User: The target is a circadian clock KaiB family protein from Phenylobacterium terrae: MAGAPAPPLDLRLYVAGDSAGARRARENLQRLRTHLPAGSAVEVVDVLVEPGLAEAAGILATPTLSDDGHDPPRRIVGDLSDLDRVMDFFGLAPREAGE

The starting binder is a nanobody: QVQLQESGGGLVQAGGSLRLSCAASGTILSLKINGWYRQAPGKEREFVATINRRGITNYADSVKGRFTISRDNAKNTVYLQMNSLKPEDTAVYYCAVWNPSSGSGLYWGQGTQVTVSS

This is the structural model for those sequences.
């Protein structure tokens, strides 16, 4: 287990426009990026610009962060402000110093 | 059952190019995350490149600008185009496929040797 590479994630953040919540979610996503396994993809989808993508994915609330590399997709609603909770939800361990 | 068959490895001079192929059966590559990893003697297997279900690619810093991952969905084959090869690229290269469902997850090919001489 320790020798196998961690599965890459396929993340999509759904936001609506440029509200304060959308801005916080984008900022917190950037902080999350430094913890992602190598090869992970990260996209932001504005549902006001591309409503068809949110509809096809069944997104009912924004912001929502979805890992579409999993079947079924794993999703968390909110602005990602509790980064430890977000990492725990996706199975990401915080990087320990020097480890 | 999933089978991944790598080909295209060999001996090449520094500055040369190779294209690796990974043909898959028993799985549909476009519905999965596909990747290339490599392992040099005495080292751990390291990430080289991935392509996800939407076609988004990612690369290790050491190969950015020199290597390109691509996928031919009609042939169910993923490729790694390797240009400007360096001796440091010498390794066994492995195709990897990540199953998004819980329970299983990761399939490897048998590996193909790439040797870059100076």
């Amino acid at each position: 287990m320790a020798g196998a590479p961690a599965p890459p994630l396929d993340l999509r953040l759904y936001v609506a426009g440029d509200s304060a919540g959308a801005r916080r979610a984008r900022e917190n996503l950037q902080r999350l990026r430094t913890h992602l396994p190598a090869g992970s993809a990260v996209e932001v989808v504005d549902v006001l610009v591309e409503p068809g993508l949110a509809e096809a994915a069944g997104i009912l609330a924004t912001p929502t962060l979805s890992d579409d590399g999993h079947d079924p997709p794993r999703r968390i609603v909110g602005d990602l402000s509790d980064l430890d909770r977000v990492m725990d939800f996706f199975g990401l361990a915080p990087r320990e110093a020097g480890e | 059952q999933v089978q991944l068959q790598e080909s295209g490895g060999g001996l090449v001079q520094a500055g040369g190019s190779l294209r690796l192929s990974c043909a898959a059966s028993g799985t549909i590559l476009s519905l999965k995350i596909n990747g290339w990893y490599r392992q040099a003697p005495g080292k751990e297997r390291e990430f080289v490149a991935t392509i996800n279900r939407r076609g988004i690619t990612n690369y290790a810093d050491s190969v950015k600008g020199r290597f390109t991952i691509s996928r031919d969905n009609a042939k169910n084959t993923v490729y790694l185009q390797m240009n400007s090869l360096k001796p440091e690229d010498t390794a066994v290269y492995y195709c990897a496929v990540w199953n998004p469902s819980s329970g299983s997850g990761l399939y490897w090919g048998q590996g193909t040797q790439v040797t870059v001489s100076s």

Where do they meet?

Expert: The site covers a proline-rich stretch of the target (Pro5 to Pro8), strands bearing Asp10, Arg12, Ala41 and Glu43, and the loops around Gly39 and Asp68. Numbering is sequential along each chain, with no antibody scheme. All structures and outcomes here are computed, and none is confirmed by experiment. Each variant is built on and compared with the reference, the best design up to that point.

User: What does Arg54Leu/Gly55Leu/Leu106Ala do? Arg54, in CDR2, forms salt bridges with target Asp10, Glu43 and Asp68, while lying against the like-charged Arg12. Gly55 has no partner, and CDR3's Leu106 grazes target Pro5.

Expert: It is predicted to weaken binding. Leu54 only brushes target Arg12 and Glu43, and the other new residues make no lasting contact. The lost salt bridges are the likeliest cause, though the edits come together.

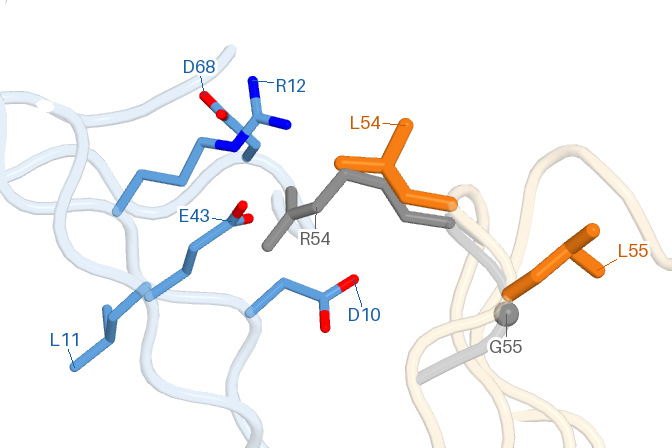
Arg54Leu and Gly55Leu near target Asp10, Arg12, Glu43 and Asp68, with old side chains gray, new ones orange and target residues blue. Dashes in these pictures mark polar contacts in a single prediction; some don't hold up in repeat predictions, and the text doesn't count them.

User: And Ile33Val/Arg54Val/Pro100Gln? Besides Arg54, this alters CDR1's Ile33, which rests on target Pro8, and CDR3's Pro100, which meets target His70 and shares a backbone hydrogen bond with Asp71.

Expert: The variant is predicted to destabilize the complex severely, and no reliable binding arrangement emerges. Three contacting residues change at once, so the blame cannot be divided.

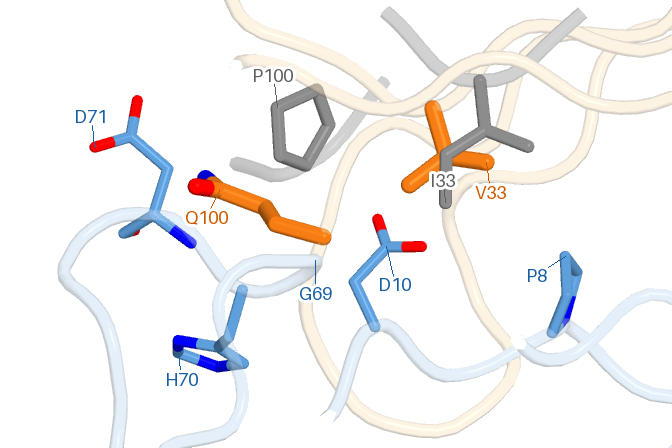
Pro100Gln and Ile33Val beside target Pro8, Asp10, His70 and Asp71.

User: Ile33Tyr/Arg54Leu/Ser104Asp again replaces the residues facing target Pro8 and the acidic cluster, plus a CDR3 serine with no partner. What happens?

Expert: It is predicted to weaken binding greatly, leaving the nanobody's placement uncertain. The earlier variant with Leu54 suffers less, which suggests that Tyr33 or Asp104 adds to the harm.

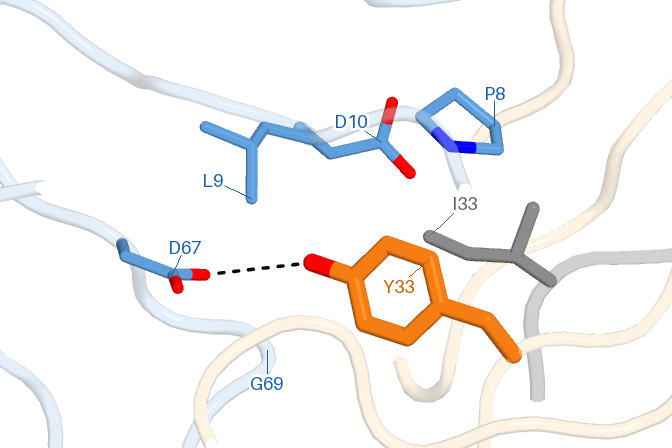
Ile33Tyr near target Pro8, Leu9, Asp10 and Asp67.

User: What about Arg53Tyr? This CDR2 arginine hydrogen-bonds to the backbone of target Asp68.

Expert: That edit alone is predicted to destabilize the complex sharply, with no dependable structure to inspect. A rigid, neutral ring may suit this acidic neighborhood less well than a flexible, positive side chain.

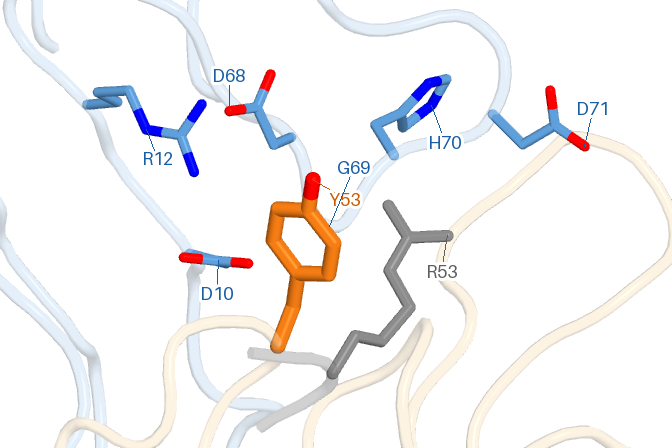
Arg53Tyr near target Asp10, Asp68 and Gly69.

User: How does Ile28Thr/Asn58Gln/Ser102Tyr fare? Asn58, in CDR2, touches target Gly39 and hydrogen-bonds to the Ser40 backbone. Ile28 in CDR1 and Ser102 in CDR3 have no partners.

Expert: This variant is predicted to strengthen binding and becomes the reference. Gln58 lies along target Gly39 and Ser40 without the hydrogen bond, while Thr28 and Tyr102 stay clear of the target. The longer amide may cover the loop better, but its contribution is not isolated.

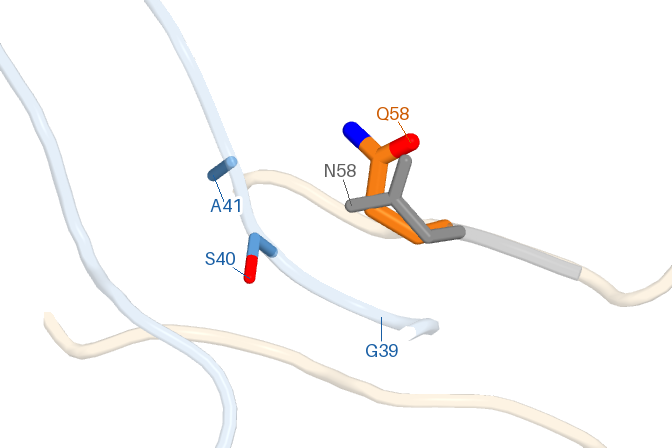
Asn58Gln beside target Gly39, Ser40 and Ala41.

User: In this reference, Ile33 touches target Pro8 and Asp10. What does Ile33Asn do?

Expert: It is predicted to weaken binding drastically, and the model cannot place the nanobody with confidence. Asparagine is similar in size but polar, so isoleucine's nonpolar fit against the proline ring probably matters.

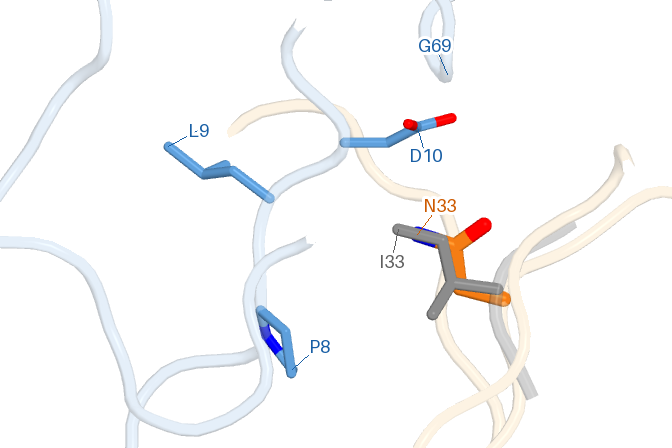
Ile33Asn near target Pro8, Leu9 and Asp10.

User: And Ile33Thr/Gln58His/Leu106Ile? Ile33 meets target Pro8 and Asp10, Gln58 covers Gly39 and Ser40, and Leu106 now leans on Pro7.

Expert: Together these are predicted to destabilize the complex greatly, and no credible arrangement results. Threonine keeps isoleucine's branching but is smaller and more polar, a plausible problem, though the other edits may contribute.

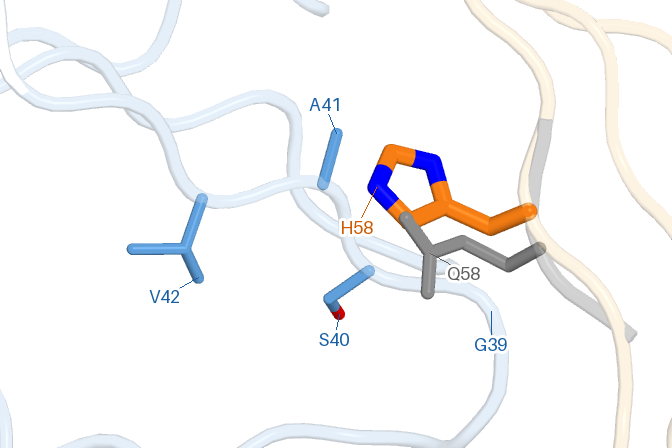
Gln58His beside target Gly39, Ser40 and Ala41.

User: What of Arg54Trp/Pro100Gln/Ser104Ile? Arg54 holds its salt bridges, Pro100 sits against target His70, and Ser104 skims target Pro7.

Expert: The combination is predicted to weaken binding. Trp54 spreads over target Asp10, Arg12, Glu43 and Asp68, Gln100 only grazes Gly69, and Ile104 makes no lasting contact. Binder Ile33 gains target Leu9. Covering the acids probably cannot replace pairing with their charge, though losing the contact with target His70 may also count.

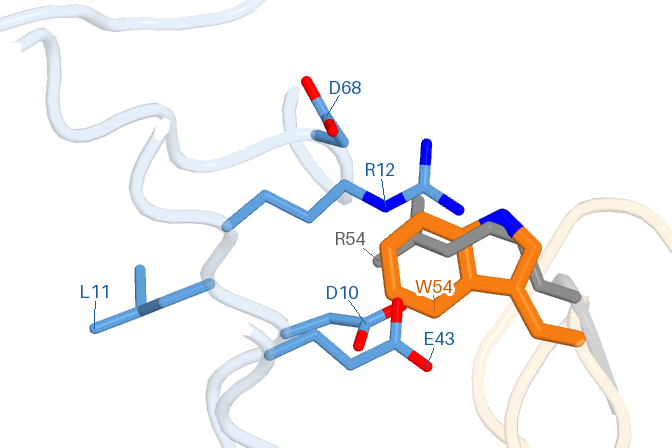
Arg54Trp among target Asp10, Arg12, Glu43 and Asp68.

User: Thr50, in CDR2, nestles against target Gly39 and hydrogen-bonds to its backbone. How does Thr50Gly turn out?

Expert: The edit is predicted to destabilize the complex heavily, with no trustworthy placement. Glycine offers neither a hydroxyl nor a methyl group, so a close polar fit to the exposed backbone is presumably lost.

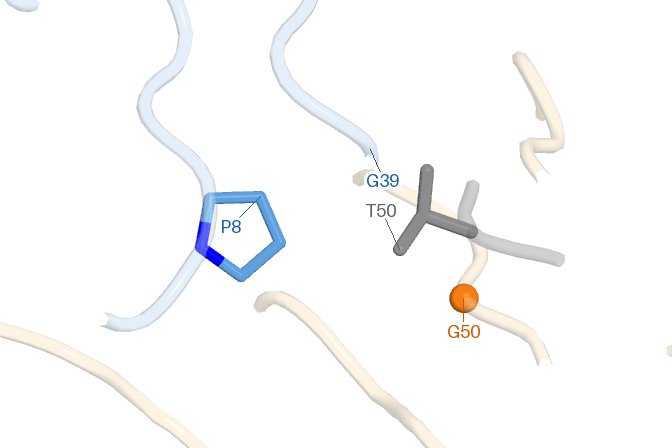
Thr50Gly near target Pro8 and Gly39.

User: What about Ile56Asn, where CDR2's isoleucine rests against target Glu43?

Expert: It is predicted to leave binding about unchanged, and the reference keeps Ile56. Asn56 hydrogen-bonds to target Glu43, perhaps trading nonpolar contact for a polar one of similar worth.

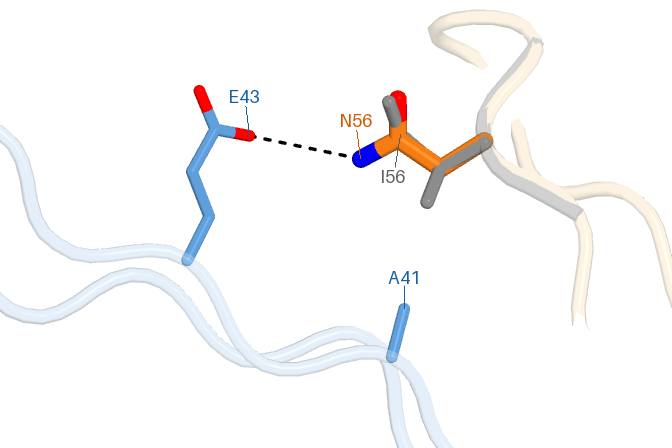
Ile56Asn beside target Ala41 and Glu43.

User: And Ile56Met/Pro100Tyr/Leu106Gly? The old residues touch target Glu43, His70 and Pro7, respectively.

Expert: These are predicted to stabilize the complex, and all three enter the reference. Met56 reaches target Ala41 as well as Glu43. Tyr100 lies against target Gly69 and His70 and hydrogen-bonds to the Pro8 backbone, while Gly106 gives up Pro7. Tyrosine's ring and hydroxyl appear to link two parts of the site, but methionine's reach or the glycine may share the credit.

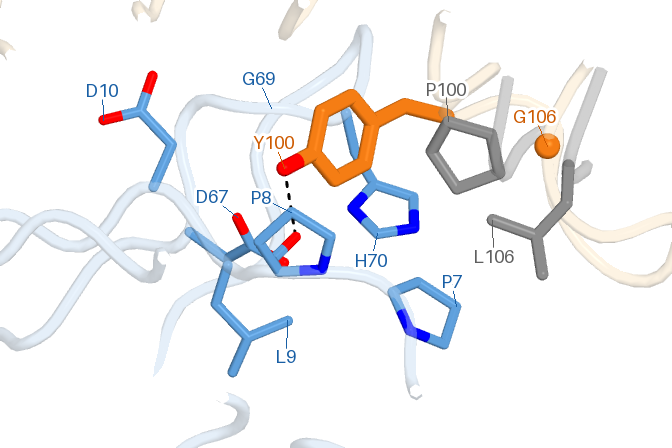
Pro100Tyr and Leu106Gly near target Pro7, Pro8, Gly69 and His70.

User: Leu31, in CDR1, has no regular target partner. What does Leu31Ile do?

Expert: Binding is predicted to stay essentially level, so Leu31 remains. Ile31 also stays off the target, as might be expected for such a conservative swap.

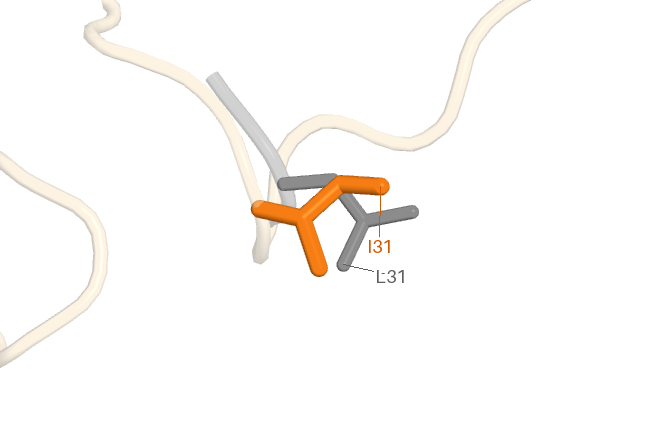
Leu31Ile, with no target residue near enough to draw.

User: What about Thr50Lys, replacing the threonine that hydrogen-bonds to the backbone of target Gly39?

Expert: It is predicted to weaken binding severely, and the complex has no well-defined arrangement. Lysine is probably too long and charged for this spot. Taken with the glycine result, that suggests a need for a small side chain able to hydrogen-bond at close range.

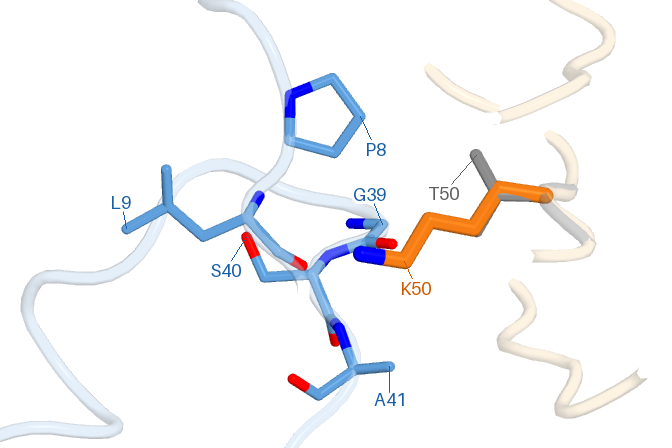
Thr50Lys near target Pro8, Gly39 and Ser40, with the variant superimposed on the earlier design's pose.

User: Asn99, in CDR3, makes no consistent contact with the target. How does Asn99Ile fare?

Expert: It is predicted to strengthen binding, and Ile99 joins the reference. It does not engage the target either, so contacts do not explain the gain. It might help position its binder neighbors, Trp98 and Tyr100.

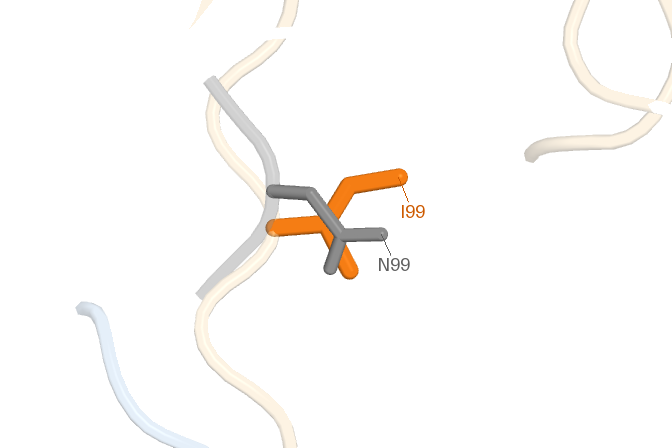
Asn99Ile, with no target residue within drawing range.

User: And Ile33Phe/Trp98Met/Tyr100Thr? Ile33 meets target Pro8, and CDR3's Trp98 covers Pro7 and Pro8. Tyr100 touches target Pro7, Gly69 and His70 and hydrogen-bonds to the Pro8 backbone.

Expert: This set is predicted to destabilize the complex markedly, without a convincing placement. Aromatic rings stack well on prolines, and removing two while enlarging binder residue 33 plausibly spoils that fit. No single edit can be blamed.

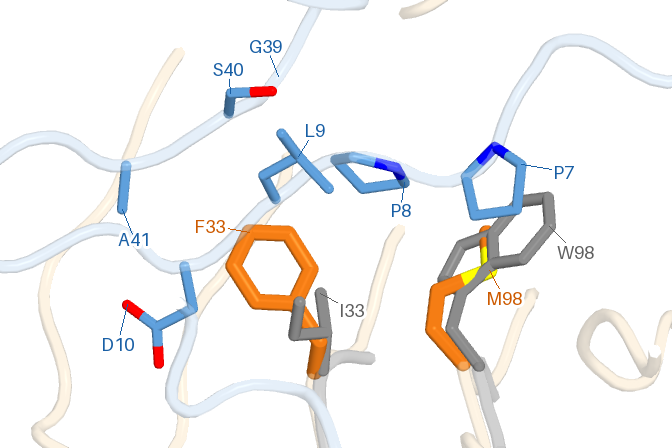
Ile33Phe and Trp98Met near target Pro7, Pro8 and Asp10.

User: What does Arg54Leu do by itself? The arginine still bridges target Asp10, Glu43 and Asp68, next to Arg12.

Expert: Alone, it is predicted to weaken binding. Leu54 makes only glancing contact with target Arg12 and Glu43. With the edit isolated, the salt bridges appear to outweigh any repulsion from target Arg12.

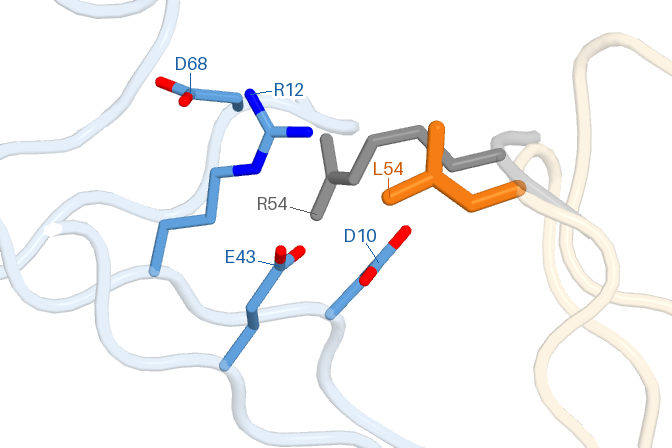
Arg54Leu among target Asp10, Arg12, Glu43 and Asp68.

User: How about Ile33Tyr/Met56Pro/Tyr100Trp? Ile33 rests on target Pro8, Met56 spans Ala41 and Glu43, and Tyr100 links Pro7 and Pro8 to Gly69 and His70.

Expert: The variant is predicted to destabilize the complex substantially, and the nanobody shifts. Tyr33 hydrogen-bonds to target Asp67 and the Asp10 backbone, Trp100 meets His70, Arg74, Phe89 and Phe90, and Pro56 just brushes Asp10. Binder Leu31 gains target Asp71, but Thr50 loses its hydrogen bond to target Gly39, and framework Arg45 and Phe47 leave target Pro5 and Ala38. The larger rings may not fit the original arrangement, and the new contacts apparently do not compensate.

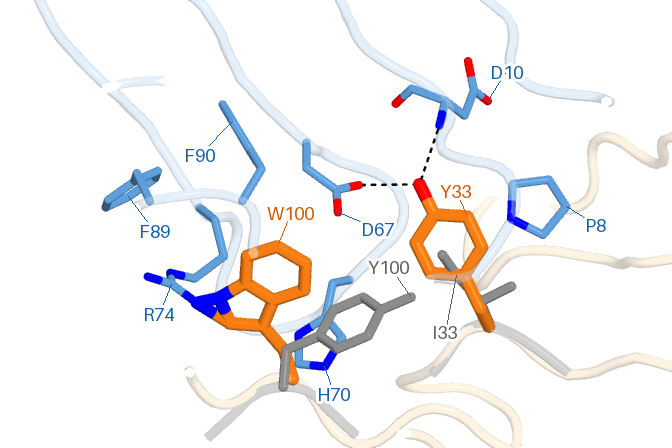
Tyr100Trp and Ile33Tyr near target Asp10, Asp67, His70 and Phe89, with the old binder superimposed on the new pose.

User: And Ile33Lys/Gln58His/Tyr100Arg? Ile33 and Tyr100 have those same partners, and Gln58 runs along target Gly39, Ser40 and Ala41.

Expert: It is predicted to weaken binding greatly, again with a shifted nanobody. Lys33 hydrogen-bonds to the backbone of target Pro8, His58 keeps only Ala41, and Arg100 grazes Pro7. Despite some new contacts elsewhere, binder Arg54 loses its salt bridge to target Asp10. Charged side chains probably suit the prolines poorly, although His58 may contribute.

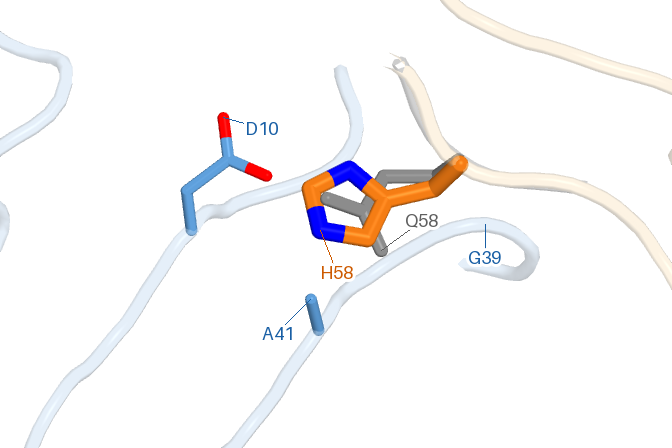
Gln58His near target Asp10, Gly39 and Ala41, with the old binder superimposed on the new pose.

User: Which design is best overall?

Expert: The one carrying Ile28Thr/Ile56Met/Asn58Gln/Asn99Ile/Pro100Tyr/Ser102Tyr/Leu106Gly. Relative to the start, these edits are predicted to strengthen binding greatly, and the modelled interface is moderately confident.

Its sequence is: QVQLQESGGGLVQAGGSLRLSCAASGTTLSLKINGWYRQAPGKEREFVATINRRGMTQYADSVKGRFTISRDNAKNTVYLQMNSLKPEDTAVYYCAVWIYSYGSGGYWGQGTQVTVSS

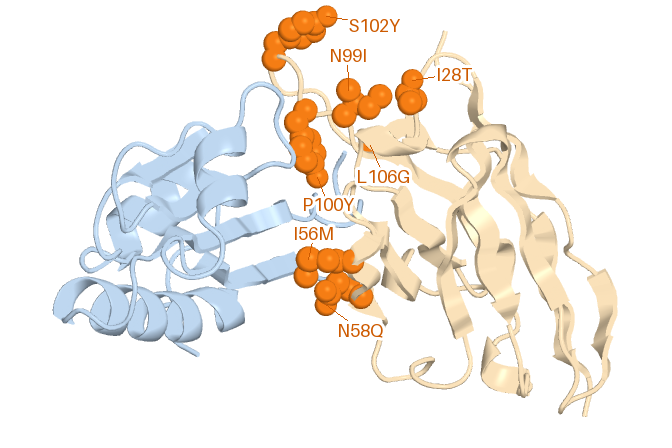
The whole final complex, with the target pale blue, the binder pale orange and side chains that differ from the start as orange spheres.

User: What does this target want from a binder?

Expert: The predictions favor nonpolar and aromatic cover for the target's prolines: Ile33 on Pro8, Trp98 over Pro7 and Pro8, and framework Tyr37, Arg45 and Trp108 around Pro5. Binder Tyr100 extends this with a hydrogen bond to the target's Pro8 backbone and contact with Gly69 and His70.

At the target's acidic cluster they favor positive charge, with Arg54 pairing with Asp10, Glu43 and Asp68, and Asn52 hydrogen-bonding to Asp10. The target's Gly39 loop suits a small hydroxyl-bearing Thr50, flanked by Phe47 and Gln58. Binder position 56 is more tolerant, accepting isoleucine or asparagine, with methionine in the best design. Ile99 is favored without touching the target. Gln58, Met56 and Tyr100 are supported only in combination with other edits.

The predictions argue against neutral residues at binder position 54, glycine or lysine at 50, and tyrosine at 53, even though Arg53 is not among the final design's main contacts. They also discourage replacing Ile33: every variant that does so is predicted to weaken binding greatly, although only asparagine is tried alone.